User: The target is a GCN5-related N-acetyltransferase from Pedosphaera parvula.

Target sequence: MIAAELRTRIEAFNERVVGALNTREIVLTVRDDAGNLIAGLTGEMFWNVLHVDVLWVDENHRDKNHGTELLKHAEHLAADQSCEAVYLSTFGFQAPGFYSKQGYNVIGDLPDVPKHSMRRWFWKRLPSPAV

Starting minibinder: MKEKETRTLESKIKDKDGNELTVRAEVLIEKEDGEYSLRNGKVEVNGKKVKMPPLSVTIKSKDKIDIDDLYNFIKRALERLILKYLEDLKQ

This is the structural model for those sequences.
């Protein structure tokens, strides 16, 4: 209750200053012919940015570029929806090099989270869409 | 309120070698309570079915989303996937 009230109060201030949040939740999935989930991406668009929350590819399908394709689809969807940037974080024990190869730039690291690893934030500027 | 619609995608694209490909697919569109879901059905290239995993996209918004924009998104996504699929067959 109080946490939701505090969130409401700060969001009202933010909207007065920079305009409506207009949060749009997205889910992109790829499934095989049997309906099994091969890969998925979740995220949210708000203001002029996409935040990618989850990008997952089934371990038996990781050599098929599903992660690259889903990330690019999310970038294109975000650009079509007037987003100008994408940001996300990943952990050192995952595959942070993947995002660098996709043209993402490092914003910064939180060291030792989890212990002996780190959390790295990335961002990428989106091009303006052709129609 | 649950709304369902099917649109027929038909598009001409070019592969890396400049060959023209005619793409055809059915796009299933569902709309319910601010949630929009789009999914492609079977894809044909030059009249022949191809085995591609269908792409689904769901977007949830308080504000109305222009369905034509979402349709154009999946159309472009399918065009890119088809080109990649055909290029992979050459390997």

Expert: Every structure and binding effect discussed here is a computational prediction, not a measurement.

User: The first trial makes I59S and F73Y in the binder. Strand residue I59 rests against target R24 and I26, and helix residue F73 against target H73, H76 and L77. Is predicted binding stronger or weaker?

Expert: Much weaker, so the starting design remains the incumbent, the best so far. No reliable bound arrangement emerges, leaving no contacts to read. Both replacements add polarity, which may disrupt hydrophobic packing, but neither can be blamed alone.

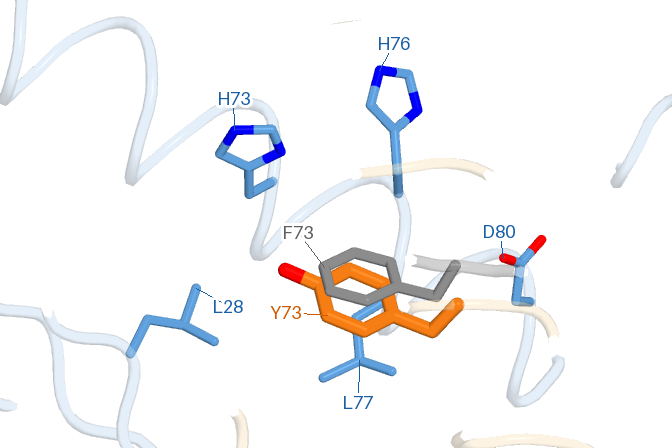
F73Y is shown with the old side chain gray, the new one orange, and target L28, H73, H76, L77 and D80 blue. In every panel, a dashed line is a polar contact in that particular model; the description keeps to bonds found in a majority of the models.

User: In the binder's strand, V57 touches target L28, and T58 shares a backbone hydrogen bond with target V27. Where does V57L with T58I land relative to the incumbent?

Expert: Far above it in the predictions, and both replacements carry forward. L57 reaches target L77 as well as L28, I58 keeps the backbone bond, and binder F73 gains target L28. The longer leucine may fill the space between the target's strand and helix, though isoleucine could also contribute.

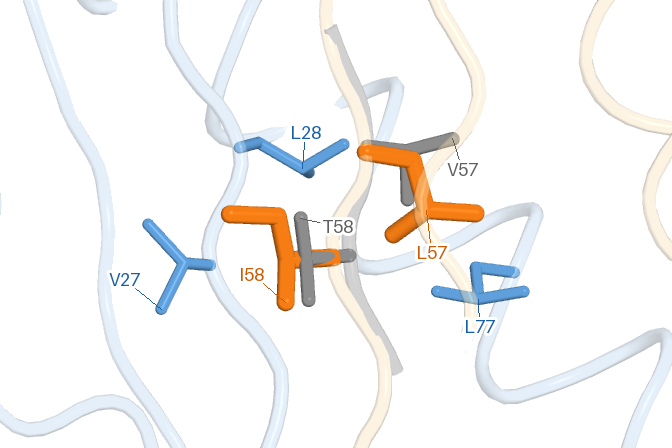
V57L and T58I appear with target V27, L28 and L77.

User: M52 sits in a binder loop without lasting target contact. Briefly: M52P and predicted binding?

Expert: Impairs it severely. P52 makes no steady contact either, but binder P53 loses target V30 and I38, and binder L81 loses target H73. Proline restricts the backbone and probably pulls its neighbor out of position.

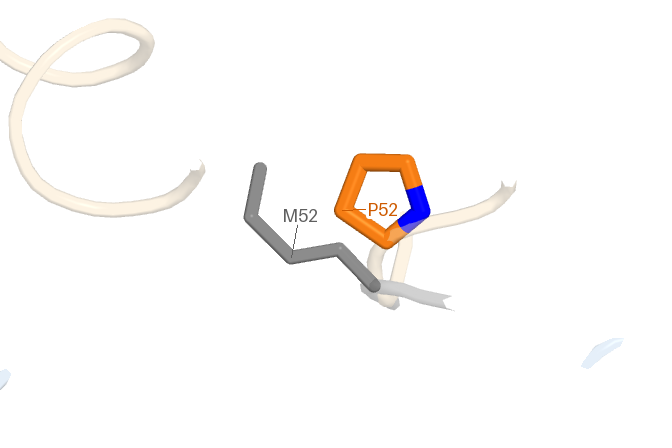
M52P is shown with no target residue close enough to draw.

User: R76, on the binder's helix, forms a salt bridge with target D80. Does R76I make this a better binder in the predictions?

Expert: No, a far worse one. I76 touches target H76 and binder A77 settles against target H73, but the bridge is gone. Binder L57 and F73 also lose target L77 and H76, respectively. Hydrophobic contact apparently cannot replace the charge pair.

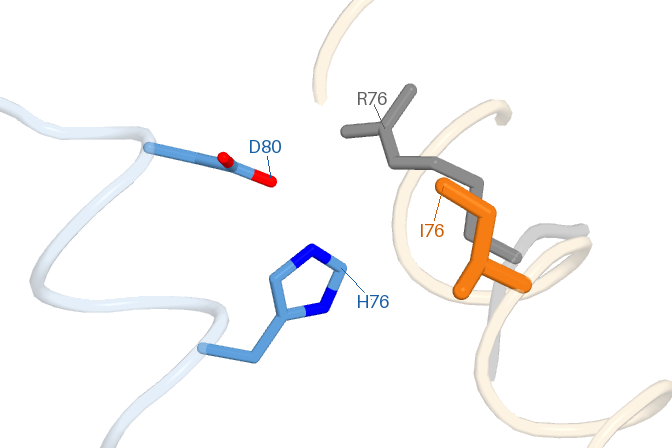
R76I appears beside target H76 and D80.

User: Next come L57Y and A77T. Binder L57 contacts target L28 and L77, while A77, on the binder's helix, grazes target H73. Pick the word for predicted binding: stronger or weaker?

Expert: Weaker, by a wide margin, with no dependable model of the complex. Both side chains grow, so crowding is plausible, and threonine also suits a helix less well than alanine does.

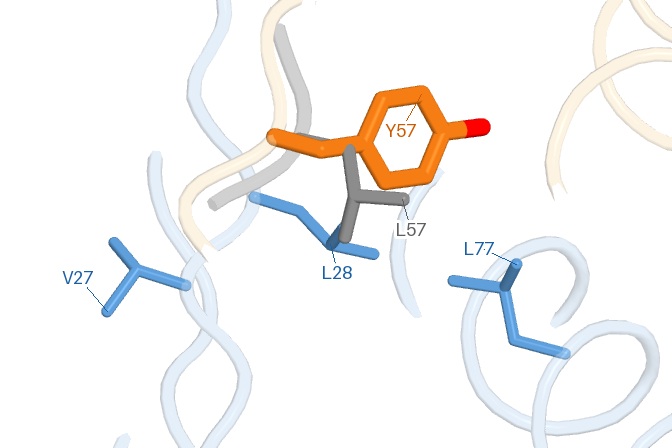
L57Y is drawn with target V27, L28 and L77.

User: P54, at the start of the binder's strand, only brushes target T29, V30 and R31. Where is P54T predicted to land against the incumbent?

Expert: Above it, so P54T joins V57L and T58I. T54 makes a backbone hydrogen bond with target R31, while target H73 gains binder A77 and loses binder L81. Proline lacks an amide hydrogen, so removing it probably lets the pairing between the strands extend.

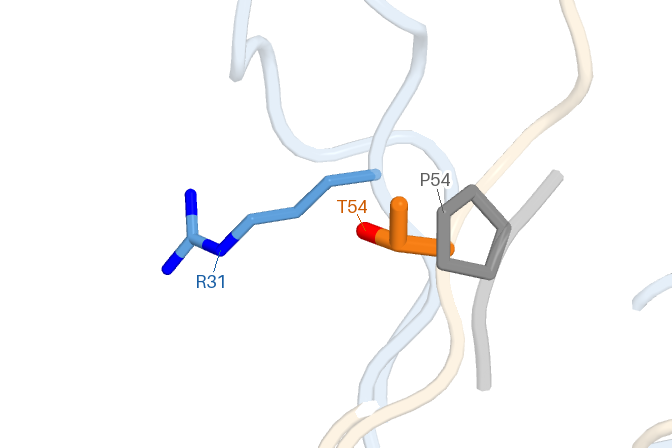
P54T is shown next to target R31.

User: Binder T54 and I58 bond through their backbones to target R31 and V27, respectively. Briefly: T54M with I58Y, and predicted binding?

Expert: No real effect, and the incumbent stays. Both bonds persist, and Y58 also leans on target V27. Binder I59 leaves target R24 and takes over target L77 from binder L57. Backbone pairing seems to tolerate these side chains, although opposing effects could cancel.

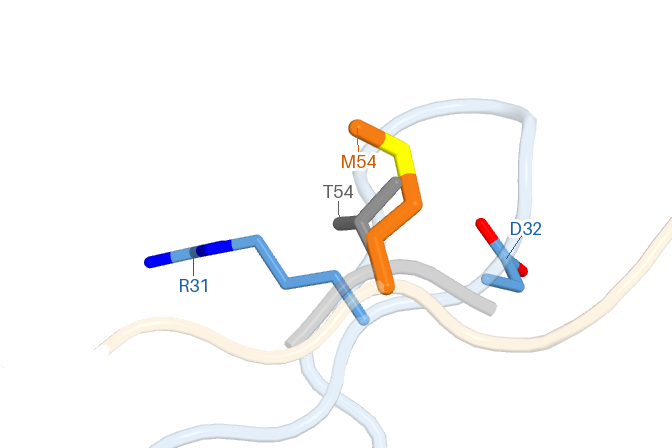
T54M appears with target R31 and D32.

User: Binder I58 pairs with target V27, and binder loop residue I65 touches target R24. Do I58T and I65G make a better predicted binder?

Expert: No, a worse one. T58 keeps the backbone bond, but G65 has no stable contact. Binder P53 loses target I38, and binder L57 loses target L77. Glycine may loosen the loop, though the return to threonine could also cost something.

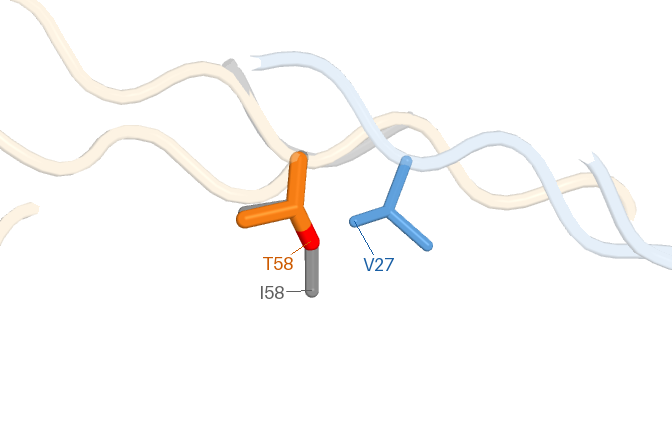
I58T is drawn beside target V27.

User: Binder S56 has a backbone hydrogen bond with target T29. With S56E, is predicted binding stronger or weaker?

Expert: Neither; it is about equal, and serine stays. E56 holds the same bond and adds no contact, suggesting that the backbone does the work here.

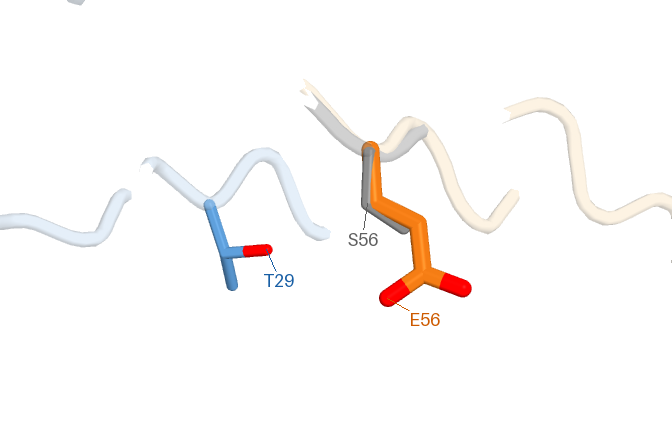
S56E appears alongside target T29.

User: Back to binder T54 and its backbone bond with target R31. Where does T54Y land relative to the incumbent?

Expert: On par in the predictions, so it is not kept. Y54 retains the bond, lies against target D32 and D33, and hydrogen bonds to the latter. Binder K42 also forms a salt bridge with target D33. These additions bring no evident gain, perhaps because water competes for that target loop.

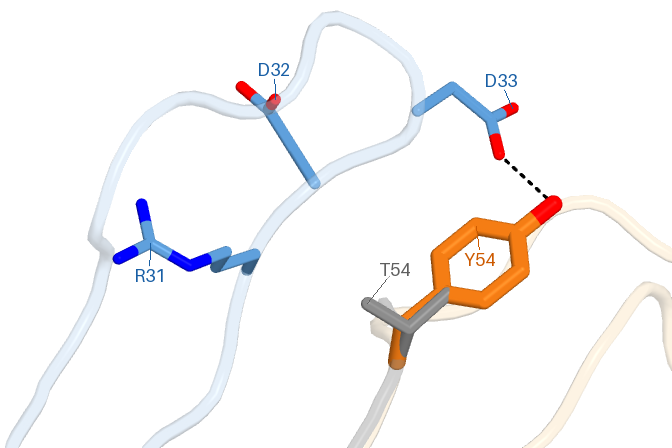
T54Y is shown with target R31, D32 and D33.

User: Binder L57 and F73 both touch target L28 and L77, and F73 also meets target H73. Briefly: L57Q with F73Y, and predicted binding?

Expert: Impairs it greatly. Q57 keeps its neighbors and hydrogen bonds to target H73, but Y73 now touches target L77 and D80, leaving L28 and H73. Binder P53 loses target V30, and binder I59 trades target R24 for L77. The likely cost is placing polar groups in a hydrophobic cluster, with each replacement's share unknown.

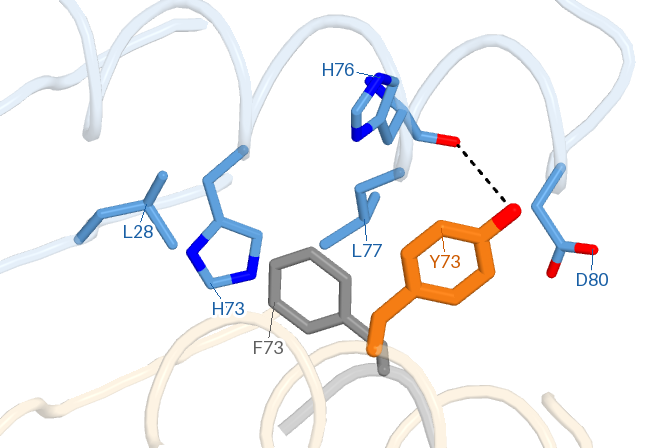
F73Y appears among target L28, H73, H76, L77 and D80.

User: In the binder's strand, L55 skims target T29 and V30, and I59 rests on target R24 and I26. Are L55S and I59V predicted to make a better binder?

Expert: No, a much worse one. S55 still skims the same residues, while V59 only grazes target R24, E25 and I26. Binder S56 gains a hydrogen bond to target T29, but binder L57 loses target L77 and binder F73 loses target L28. Shrinking both side chains probably loosens packing along the strand.

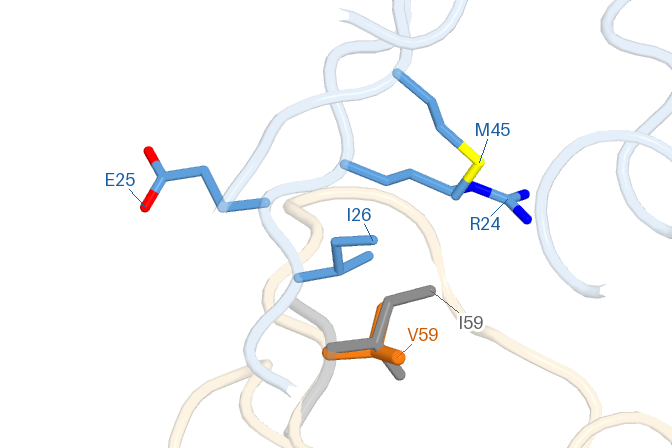
I59V is drawn with target R24, E25, I26 and M45.

User: Binder L57 sits against target L28 and L77, and binder K60 pairs its backbone with target E25. With L57I and K60Y, is predicted binding stronger or weaker?

Expert: Weaker. I57 reaches only target L28, while Y60 keeps the bond and leans on target E25. Binder F73 loses target L28, and binder I59 shifts from target R24 to L77. Isoleucine's branching may fit less well than leucine's, but the tyrosine could also be responsible.

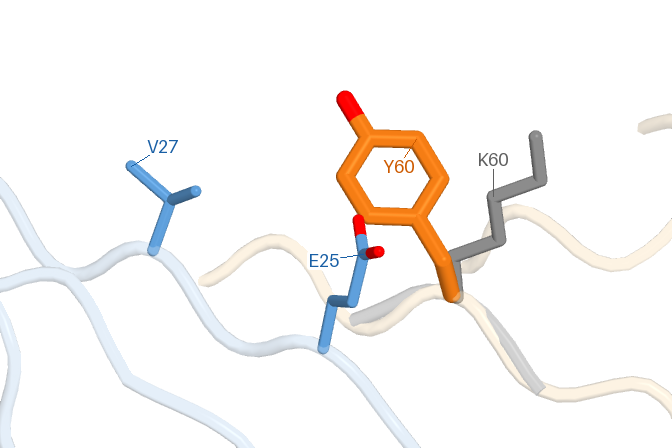
K60Y appears near target E25 and V27.

User: Now K60P with K84R. K60 has that backbone bond to target E25, while binder helix residue K84 touches target E69 and hydrogen bonds to the backbone of target K64. Where does this variant land?

Expert: Far below the incumbent in predicted binding. P60 touches target E25 without the bond. R84 gives up target K64, meets target N65 and forms a salt bridge with target E69. Binder I58 gains packing against target V27, but binder P53, L57 and S61 lose target I38, L77 and R24, respectively. Proline breaking the strand pairing is a likely cause, though it is not isolated.

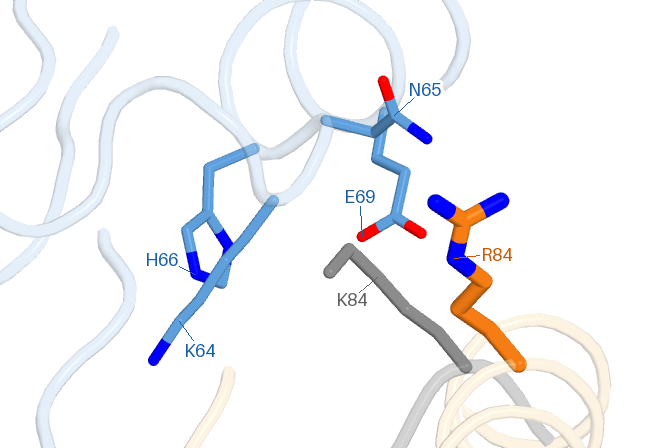
K84R is shown with target K64, N65, H66 and E69.

User: Binder L55 has only glancing contact with target T29 and V30. Briefly: L55A and predicted binding?

Expert: Impairs it. A55 just brushes target T29, binder P53 loses target V30, and binder L57 loses target L77. Leucine's bulk seems to support its neighbors despite making little direct contact.

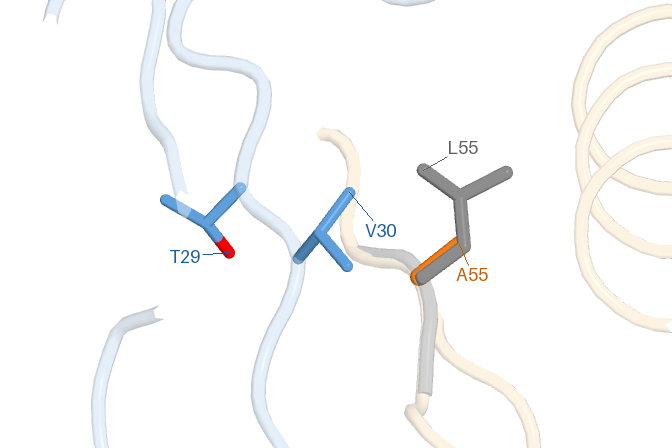
L55A appears beside target T29 and V30.

User: Binder loop residue K51 grazes target D33, and binder F73 contacts target L28, H73 and L77. Do K51M and F73M make a better binder in the predictions?

Expert: No, a worse one. M51 rests on target D33, but M73 keeps only target L77. Binder R80 gains a salt bridge with target E69 while nearing the like-charged target K72, and binder K84 meets target H66. Binder P53 and L57 lose target V30 and L77, respectively. Methionine may be a poor substitute for the broad ring, though K51M could contribute.

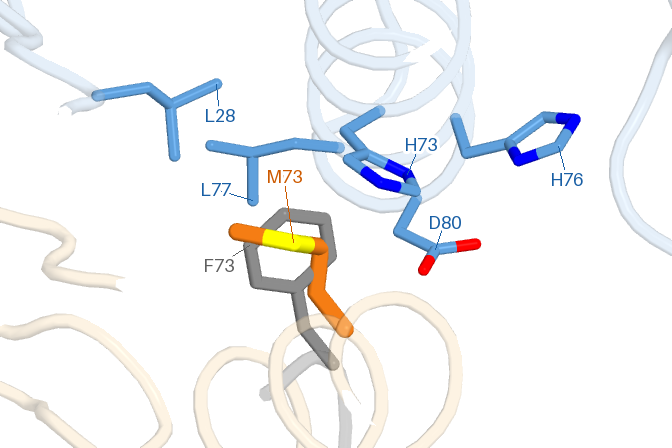
F73M is drawn among target L28, H73, H76, L77 and D80.

User: T54K again changes the binder residue whose backbone bonds to target R31. Is predicted binding stronger or weaker?

Expert: About equal, so threonine stays. K54 keeps the bond. Since threonine, tyrosine and lysine fare alike, the earlier gain here probably comes from removing proline.

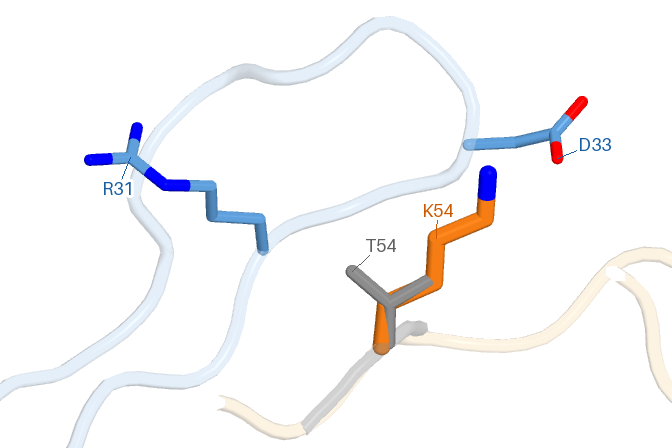
T54K appears with target R31 and D33.

User: Binder L55 brushes target T29 and V30, and binder S56 pairs with the backbone of target T29. Where does L55F with S56K land relative to the incumbent?

Expert: Above it in the predictions, and both carry forward. F55 nestles against target L28 and H73, and K56 keeps the backbone bond. Binder D63 gains target N22, although binder L57 loses target L77. The ring plausibly helps by spanning the target's strand and helix, but lysine's share is unresolved.

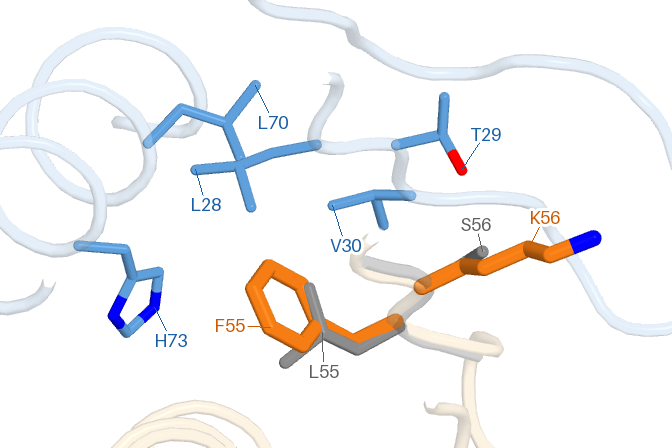
L55F and S56K are shown with target L28, T29, V30, L70 and H73.

User: Binder I58 bonds to the backbone of target V27, and binder F73 lies against target L28, H73 and L77. Briefly: I58L with F73Q, and predicted binding?

Expert: Impairs it. L58 keeps the bond. Q73 touches target L77 and hydrogen bonds to the backbone of target H76 and L77, but leaves target L28 and H73. Binder R76 gains a hydrogen bond to target H76, while binder D63 and R80 lose target N22 and H73, respectively. Polar bonds may not repay the lost ring packing, and leucine also favors strands less than isoleucine does.

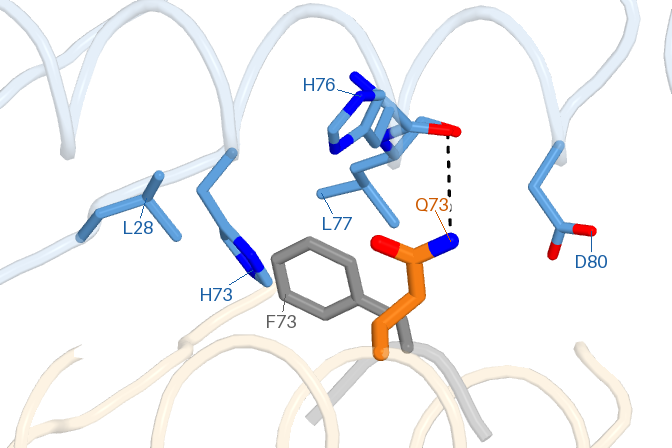
F73Q appears with target L28, H73, H76, L77 and D80.

User: Which design is best overall?

Expert: The incumbent with P54T, L55F, S56K, V57L and T58I. It is predicted to bind far better than the start, with a confidently modelled interface.

Final sequence: MKEKETRTLESKIKDKDGNELTVRAEVLIEKEDGEYSLRNGKVEVNGKKVKMPTFKLIIKSKDKIDIDDLYNFIKRALERLILKYLEDLKQ

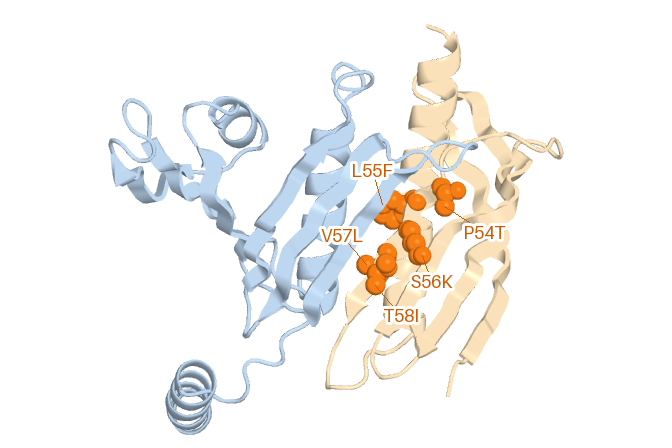
The whole final complex shows the target in pale blue and the binder in pale orange, with side chains that differ from the start as orange spheres.

User: What does this target want from a binder?

Expert: The predictions favor a strand whose positions 54, 56, 58 and 60 pair through the backbone with target R31, T29, V27 and E25. Side chains at 54 and 56 can vary, but proline is best avoided at 54, at loop position 52 and probably at 60.

Between those bonds, they favor substantial hydrophobic side chains: binder F55 against target L28 and H73, binder L57 against target L28, and binder I59 against target R24 and I26. Just before the strand, binder P53 covers target V30 and I38.

On the binder's helix, they favor phenylalanine at 73, facing target L28, H73 and L77, and arginine at 76, bridging to target D80. Binder R80 and K84 extend the contact along the target's helix.

The predictions disfavor shrinking binder position 55 or trading arginine at 76 for isoleucine. On the less certain evidence of paired replacements, they also disfavor shrinking 59 or putting polar groups at 57 and 73, even when new hydrogen bonds form.